# A minibinder against RecO, mutation by mutation

Let's begin with a phenylalanine. It sat on a helix near the C-terminus of our target, the DNA repair protein RecO from Coprobacillaceae, among other hydrophobic side chains and with charged ones all around.

Here is the target: MTTHNIEKTEGVVLKITPSKESDAILSIYTHDYGRISVYGKGIKKINSKNARGVTPSTLSLFELNVRKGLSSLIRASGIKYYTHIQDHIETDILAQCLLEYYYRYVPENKPDLETYTFLVDALKAIDTGYSYKLIYALILVFIMKDNGIELEVDGCVHCGHTSVTSFSLVDGGFVCHKHQTPQDVELSIDALKAIRHIYKTPIAHIDALSIDESVLKEILFIFEHYIDEYCGIYLNALRFVKEWI

And here is the starting design, a 65-residue helical minibinder: MSDEEYKENLDKFYQLFKYFYKNYKSGNKKGAKYFVEQMKKFLEEHPDLDFTPQNILKRVIKHLQ

In silico complex, binder last:
Amino acid sequence: MTTHNIEKTEGVVLKITPSKESDAILSIYTHDYGRISVYGKGIKKINSKNARGVTPSTLSLFELNVRKGLSSLIRASGIKYYTHIQDHIETDILAQCLLEYYYRYVPENKPDLETYTFLVDALKAIDTGYSYKLIYALILVFIMKDNGIELEVDGCVHCGHTSVTSFSLVDGGFVCHKHQTPQDVELSIDALKAIRHIYKTPIAHIDALSIDESVLKEILFIFEHYIDEYCGIYLNALRFVKEWI
Amino acid sequence: MSDEEYKENLDKFYQLFKYFYKNYKSGNKKGAKYFVEQMKKFLEEHPDLDFTPQNILKRVIKHLQ
């Protein structure tokens, strides 16, 4: 007797790969099953009733025949189509960059509510049209936390003193005047506060952040270099958004 | 394909995208379409490039319509 597990779960399509004449393999980050692979029979046919619900970056309700390795799609019903993302190349490609992180680096078959919630909230922020630099900074914060290379932003990394003056790329956090070295990046108090605010603010509350463009550029430099030093994460789609970040 | 060779080819594709995007934003549809055709030709000549450049081309074509 073949094991069948017909389930419904919300999820976001990360990637669609053609298979045969009219079929596709979907990579989906689901609420209940984490990142899974799903076979979509006939999904590429023009009049397929599932075609719209399996568009990349779309939040949908999936009815699946859940199996080890490769599940089967029964139905996809769109919940959020994110029309601004679909209609504007800049937000579309920024969303593709976020999706690339998920299909390259997020483990398969490991559901995690925090990872799911960030994806949905980040897509909502992109679709709403918040600052691309700010969204990207919050994505980098998520990546740091997801890879266990969190920053120290509550005090000096060496002594815990709360009066800080600089940032250490080597140690991953703020440094006070006493422990500051020439290799540390000296920052204004506005930049130090902004790093802490971005680091502490969930992306769902992005509207609470108000940060000067020049400060955002400084923060992105720090976040990118820290991730590059301690993670082997390379997002090929990122090249295509650099024109407007 | 080596990682270095892949990165070089991705960079060449990215340069075609930059030219596409410049023309797209300025409203030059002829120029934008020209560079979409160059992107198509590049991917045909480099079938070893993986999902990302093909996906970007799909997004580009969708938004040009």

That phenylalanine was the target's F240. Around it gathered L10, F13, Y14 and F17 from the binder's first helix and I56 from its third. Farther out, binder D11, K18, K25, D50 and R59 formed salt bridges with target R239, E243, E90, R104 and D92, respectively.

Every structure and outcome here was predicted, and none came from a binding measurement. Each variant was built on, and compared with, the best design so far, which I'll call the incumbent.

## K30A/F51W/T52I

Binder K30, in helix 2, had no lasting contact with RecO. In helix 3, F51 lay against target K15 and Y103, and T52 against N236 and A237.

The variant outperformed the start in silico and became the incumbent, with all three mutations carried forward. W51 also reached target R104, I52 added E100, and A30 stayed clear. The larger side chains probably covered more surface, though the credit could not be divided.

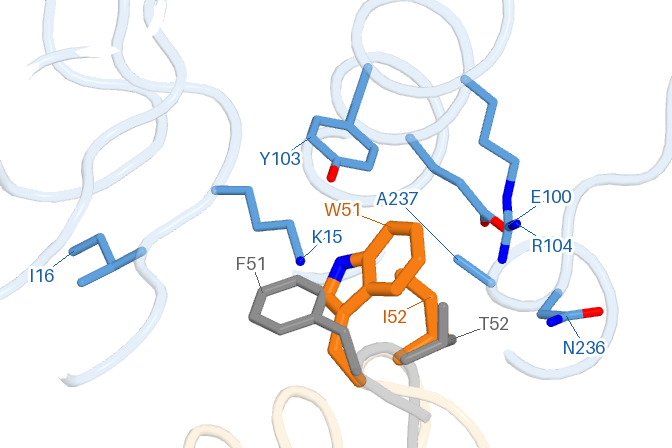
F51W and T52I near target K15, E100, Y103, R104, N236 and A237, with old side chains in gray, new ones in orange and target residues in blue. Each close-up shows one of several predicted models, with close polar atoms joined by dashes; the description keeps to bonds found in a majority of the models.

## L10T/D11W/F17M

Over in helix 1, binder L10 rested on target N236, R239 and F240, D11 paired with R239, and F17 nestled among I93, F240 and W244.

This was a far poorer predicted binder. T10 kept only N236, W11 gave up the salt bridge and merely grazed F240, and M17 lost F240. Uncovering that ring was a likely cost.

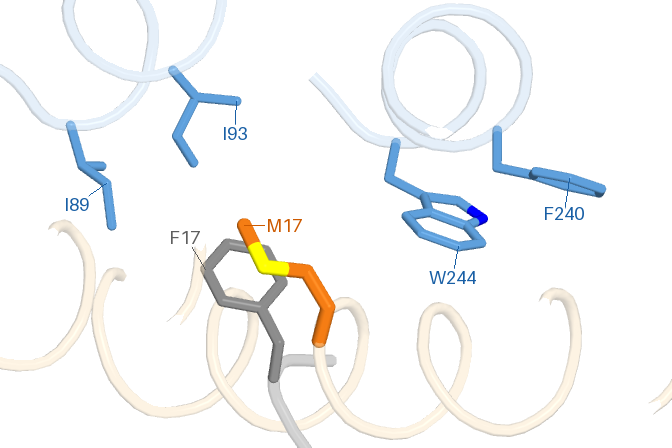
F17M beside target I89, I93, F240 and W244.

## R59I

Binder R59, in helix 3, formed a salt bridge with target D92 and a hydrogen bond with Q86.

Isoleucine made no appreciable difference in silico, so the incumbent stayed. I59 lay against target D92, I93 and Q96, and that nonpolar contact may have made up for the lost polar bonds.

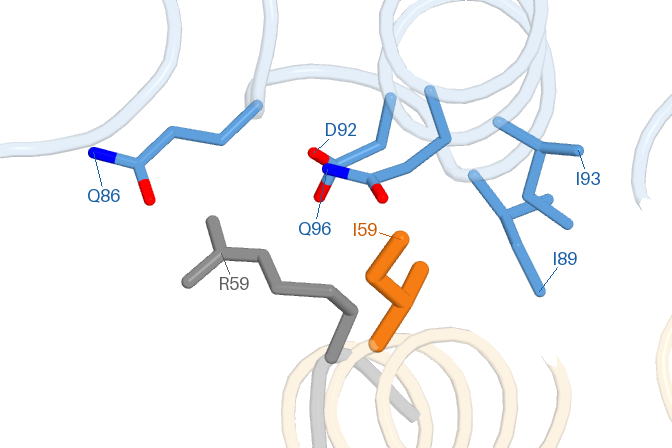
R59I with target Q86, I89, D92, I93 and Q96.

## D50H/W51I/R59H

Binder D50, in the loop before helix 3, bridged to target R104 and hydrogen-bonded to N236, despite the like charge of E100 nearby. W51 covered target K15, Y103 and R104, while R59 held D92 and Q86.

These mutations were expected to hurt badly, and the binder could no longer be placed reliably. Since position 59 had tolerated isoleucine, I would suspect the changes at 50 and 51, without clearing H59.

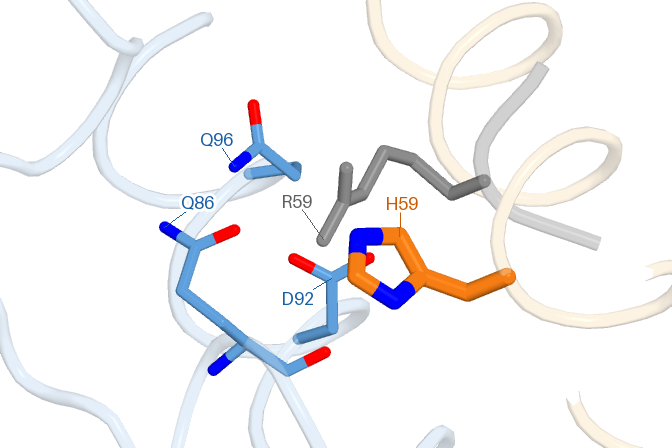
R59H near target Q86, D92 and Q96.

## N9L

Binder N9 belonged to helix 1 but made no consistent contact with the target.

Predicted binding was essentially unchanged, and the mutation was not kept. L9 found no partner on RecO either, so its hydrophobic surface presumably had nothing to offer.

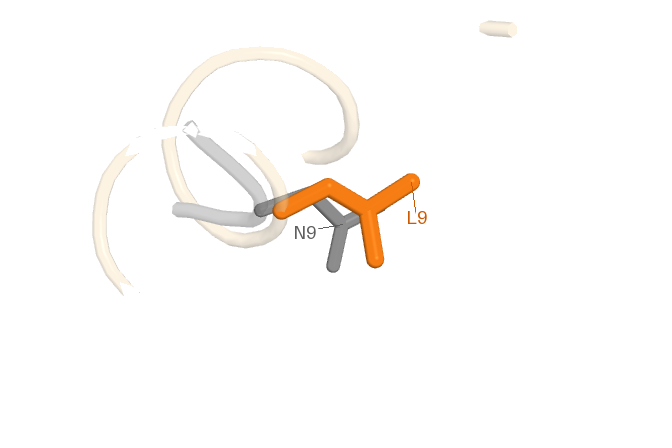
N9L, with no target residue close enough to draw.

## K7D/L10H/H63K

Binder K7 only brushed target Y234 and R239, and L10 sat on N236, R239 and F240. At the end of helix 3, H63 fitted against target D87, H88, I89 and D92, hydrogen-bonding to the last.

The variant underperformed severely in silico, with no trustworthy arrangement of the complex. Positions 10 and 63 had more contact to lose, making them the likelier causes.

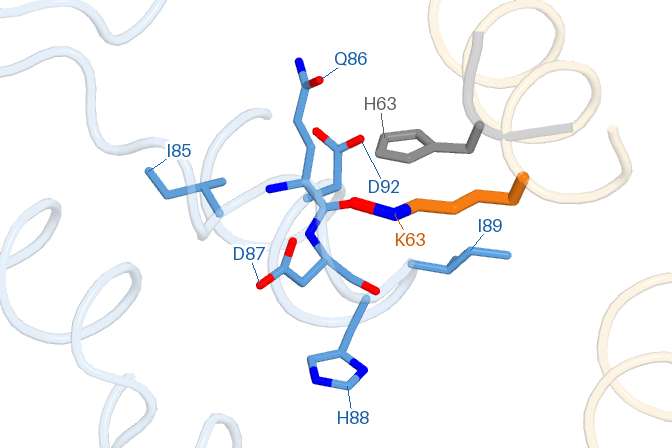
H63K beside target Q86, D87, H88, I89 and D92.

## I52S

Back to binder I52, which lay against target E100, N236 and A237.

Serine gave a poorer predicted binder. S52 hydrogen-bonded to E100 but lost the close fit, and binder D11 lost its salt bridge with target R239. Apparently one hydrogen bond could not replace the nonpolar bulk.

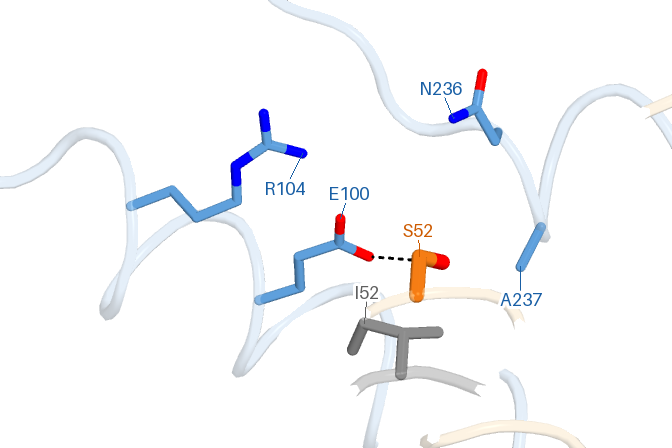
I52S with target E100, R104, N236 and A237.

## L10Q/Y21T/I52L

Binder L10 and I52 both touched target N236, with L10 also on R239 and F240, and I52 on E100 and A237. Y21, farther along helix 1, leaned on target I89, E90 and W244 and hydrogen-bonded to the latter two.

The combination was expected to hurt. Q10 made only a hydrogen bond to N236, T21 touched E243 and W244 but lost I89 and E90, and L52 traded N236 for F240. The losses in helix 1 could explain this, so leucine at 52 remained an open question.

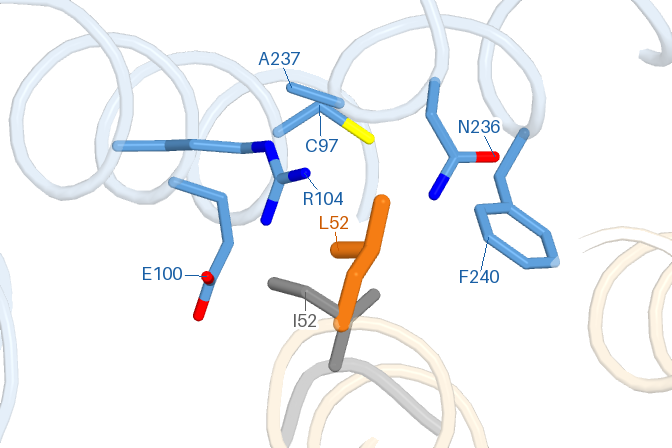
I52L among target E100, N236, A237 and F240.

## K62E

In the incumbent, binder K62, late in helix 3, just skimmed target Q86.

Reversing its charge left the design about level in silico, and lysine was retained. E62 had no persistent target contact, suggesting that this position was too peripheral for charge to matter much.

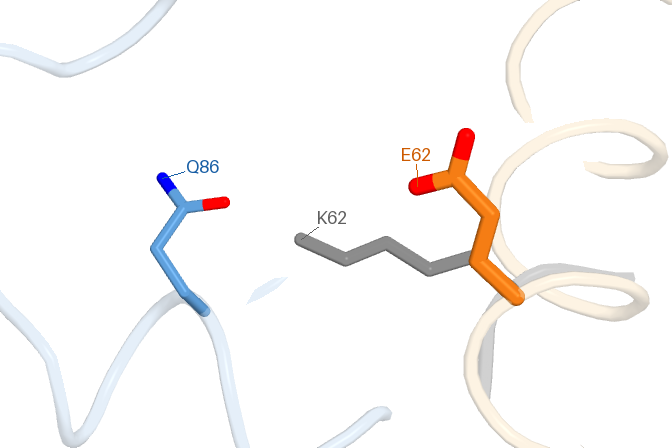
K62E near target Q86.

## F17V/D50Y/H63R

These mutations spanned the interface. Binder F17 sat among target I93, F240 and W244, D50 bonded to R104 and N236, and H63 lay along D87, H88, I89 and D92.

The result was a much poorer predicted binder, whose position on RecO was uncertain. A shrunken hydrophobic anchor, a lost salt bridge or a misfitting arginine could each have been responsible.

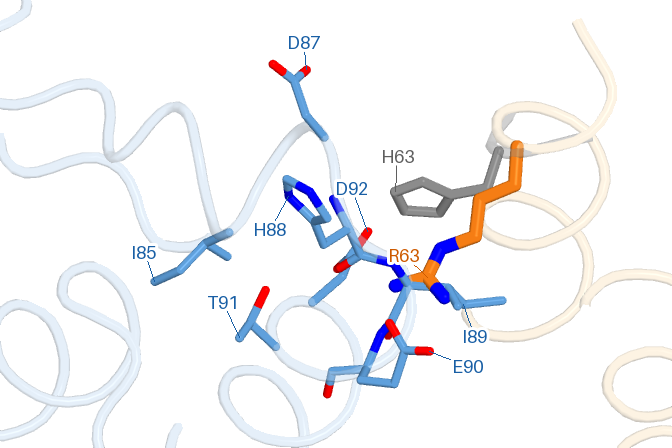
H63R near target D87, H88, I89 and D92, with the variant laid onto the incumbent's pose.

## K7D/K33R/R59I

Binder K7 grazed target Y234 and R239, K33 in helix 2 had no regular partner, and R59 bonded to Q86 and D92.

The variant was expected neither to help nor to hurt, and the incumbent stood. D7 brushed R239, R33 stayed clear, and I59 again met D92, I93 and Q96. Notice that K7D was tolerated here, which pointed further toward L10H or H63K in the earlier combination.

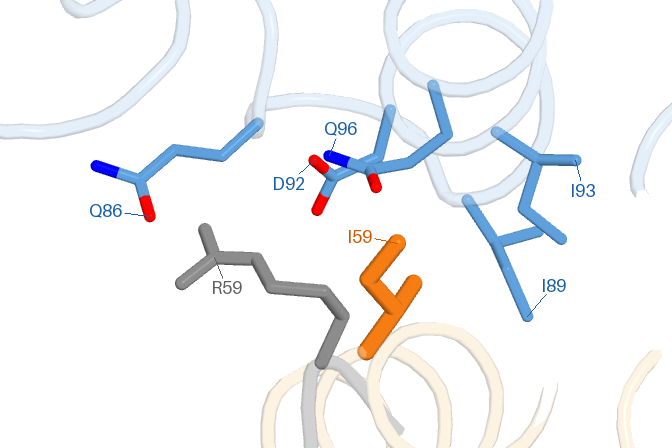
R59I alongside target Q86, D92, I93 and Q96.

## L10Y/Y24M/N55Y

Binder L10 covered target N236, R239 and F240. Y24 in helix 1 rested on target I89, and N55 in helix 3 only just reached Q96.

In silico this was roughly a tie, and nothing was carried forward. Y10 kept leucine's partners, while Y55 lay against Q96 and hydrogen-bonded to D92. However, M24 scarcely reached I89 and binder F20 lost it, so gains and losses may have cancelled.

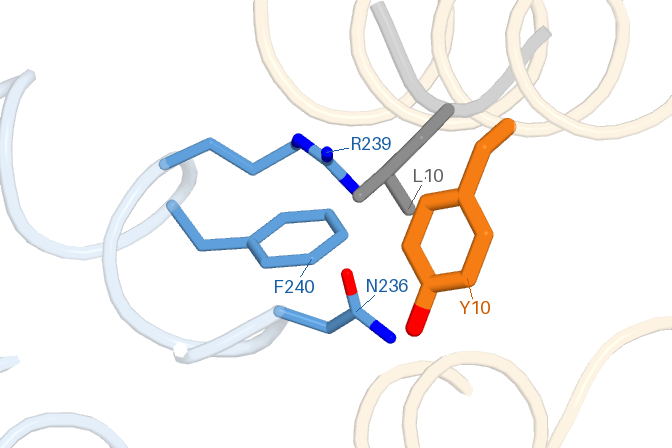
L10Y against target N236, R239 and F240.

## I56E

Binder I56, in helix 3, was tucked against target I93 and F240.

This single mutation was expected to hurt greatly. E56 had the same neighbors, but now a carboxylate faced hydrophobic side chains, probably shedding water with no positive partner in return. Binder L10 also came off target F240, and F17 off W244.

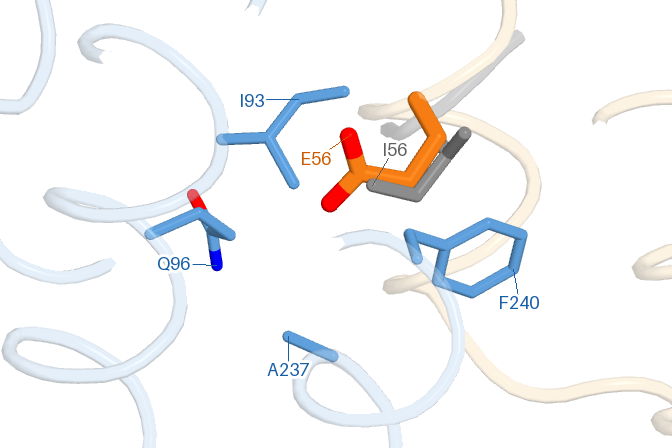
I56E with target I93, Q96, A237 and F240.

## K18H/W51E/H63Y

Binder K18, in helix 1, formed a salt bridge with target E243. W51 lay across target K15, Y103 and R104, and H63 against D87, H88, I89 and D92.

The variant underperformed by a wide margin in silico. H18 hydrogen-bonded to E243, and Y63 kept the bond to D92 while adding one to the backbone of Q86. E51 gained a salt bridge with K15 but abandoned Y103 and R104. Losing tryptophan's broad face was a plausible cause, though it was not isolated.

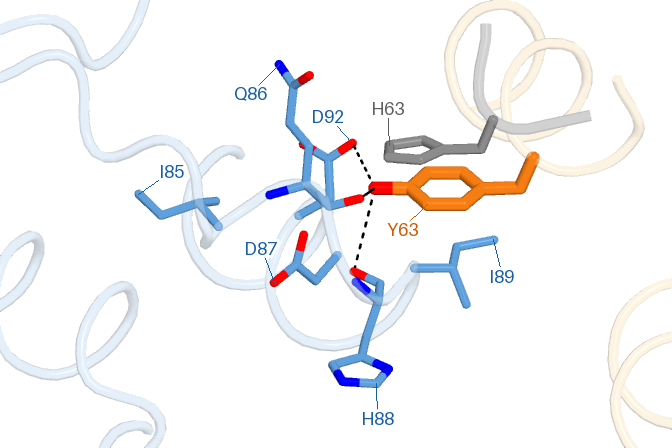
H63Y beside target Q86, D87, H88, I89 and D92.

## Y21V/I52K/R59K

Binder Y21 engaged target I89, E90 and W244, I52 sat against E100, N236 and A237, and R59 bonded to Q86 and D92.

Here we got a far poorer predicted binder. K59 preserved the D92 salt bridge, but V21 kept only W244. K52 hydrogen-bonded to the backbone of N236 and A237 and lay against F240, which binder L10 lost. A charge beside that ring and the missing tyrosine may both have been costly.

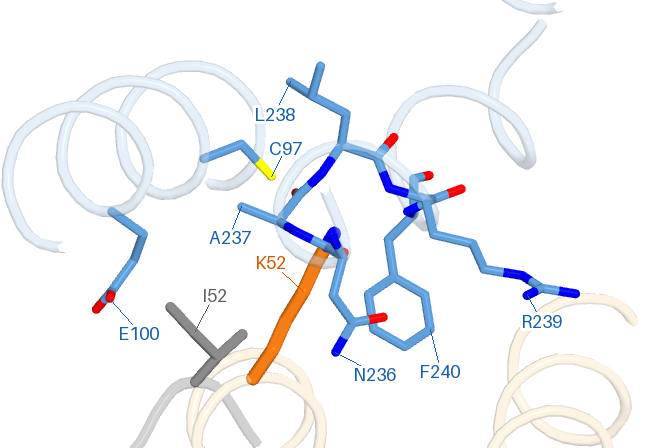
I52K among target E100, N236, A237 and F240.

## L10F/N55R/I56V

Binder L10 touched target N236, R239 and F240, N55 grazed Q96, and I56 met I93 and F240.

The trio underperformed the incumbent in silico. Yet F10 and V56 kept their predecessors' partners, and R55 added a salt bridge with target E100 and hydrogen bonds to Q96 and the backbone of target L14. The new contacts did not explain the result, though valine may have filled its space less well.

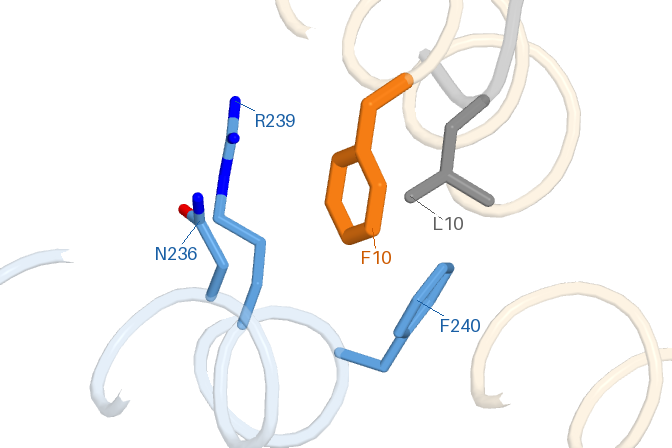
L10F against target N236, R239 and F240.

## Y14H

Binder Y14, in helix 1, lay on target R239 and F240 and hydrogen-bonded to E243.

Histidine was expected to help, and this variant became the incumbent. H14 preserved those contacts and added a hydrogen bond to the backbone of R239. Binder F17, K18 and Y21 settled against E243, although K18 lost its salt bridge and Y21 lost target I89. The smaller ring, with two nitrogens for hydrogen bonding, perhaps suited this partly polar spot better.

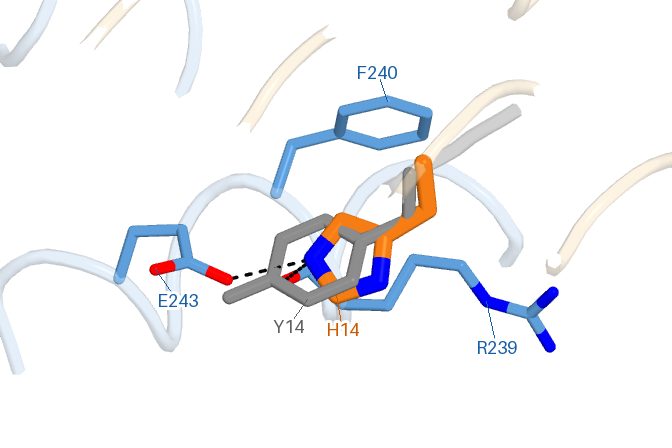
Y14H with target R239, F240 and E243.

## Y19H

Binder Y19, also in helix 1, had no sustained contact with RecO.

The variant was neither a better nor a poorer predicted binder, so tyrosine stayed. H19 also remained outside the interface, which was probably why the swap mattered little.

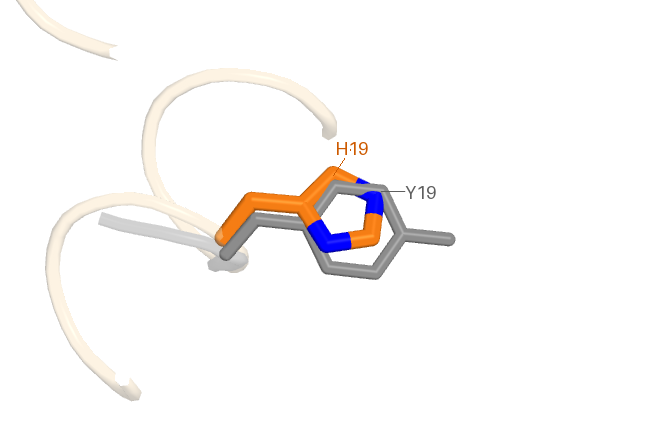
Y19H, with no target residue near enough to show.

## What RecO wanted from a binder

The best design carried Y14H/K30A/F51W/T52I. It was a better predicted binder than the start, with a confidently modelled interface.

Its sequence was: MSDEEYKENLDKFHQLFKYFYKNYKSGNKAGAKYFVEQMKKFLEEHPDLDWIPQNILKRVIKHLQ

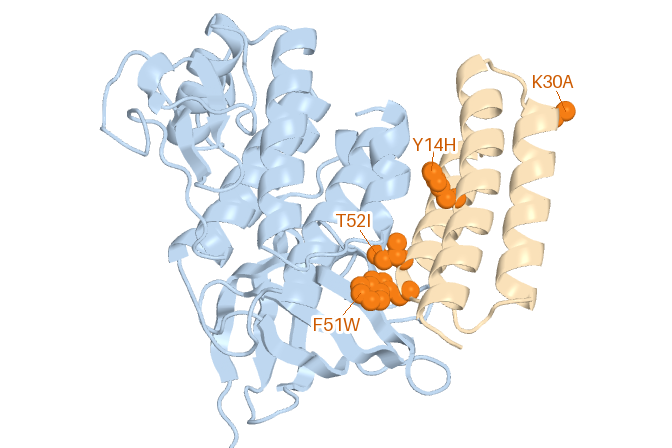
The whole final complex, with the target in pale blue, the binder in pale orange and side chains that differ from the start as orange spheres.

So we return to target F240. The predictions favored hydrophobic cover for it and for neighboring I93 and W244, supplied by binder L10, F13, F17 and I56. They also favored isoleucine over serine at binder position 52, and histidine over tyrosine at 14, where a compact ring could bond to both target R239 and E243.

Toward the edges, the favored design had binder W51 across target Y103 and R104, D50 paired with R104, Y21 between E90 and W244, and H63 beside D92. Every variant that replaced one of these was a poorer predicted binder, but always with other mutations present, so their individual importance remained uncertain. Binder positions 9, 19, 59 and 62 each tolerated a substitution.

Above all, the predictions argued against putting a charge at binder position 56, stripping nonpolar bulk from 52, or uncovering target F240. New hydrogen bonds and salt bridges were no guarantee of better predicted binding, and the one single mutation that was expected to help added a hydrogen bond while keeping its contact with that phenylalanine.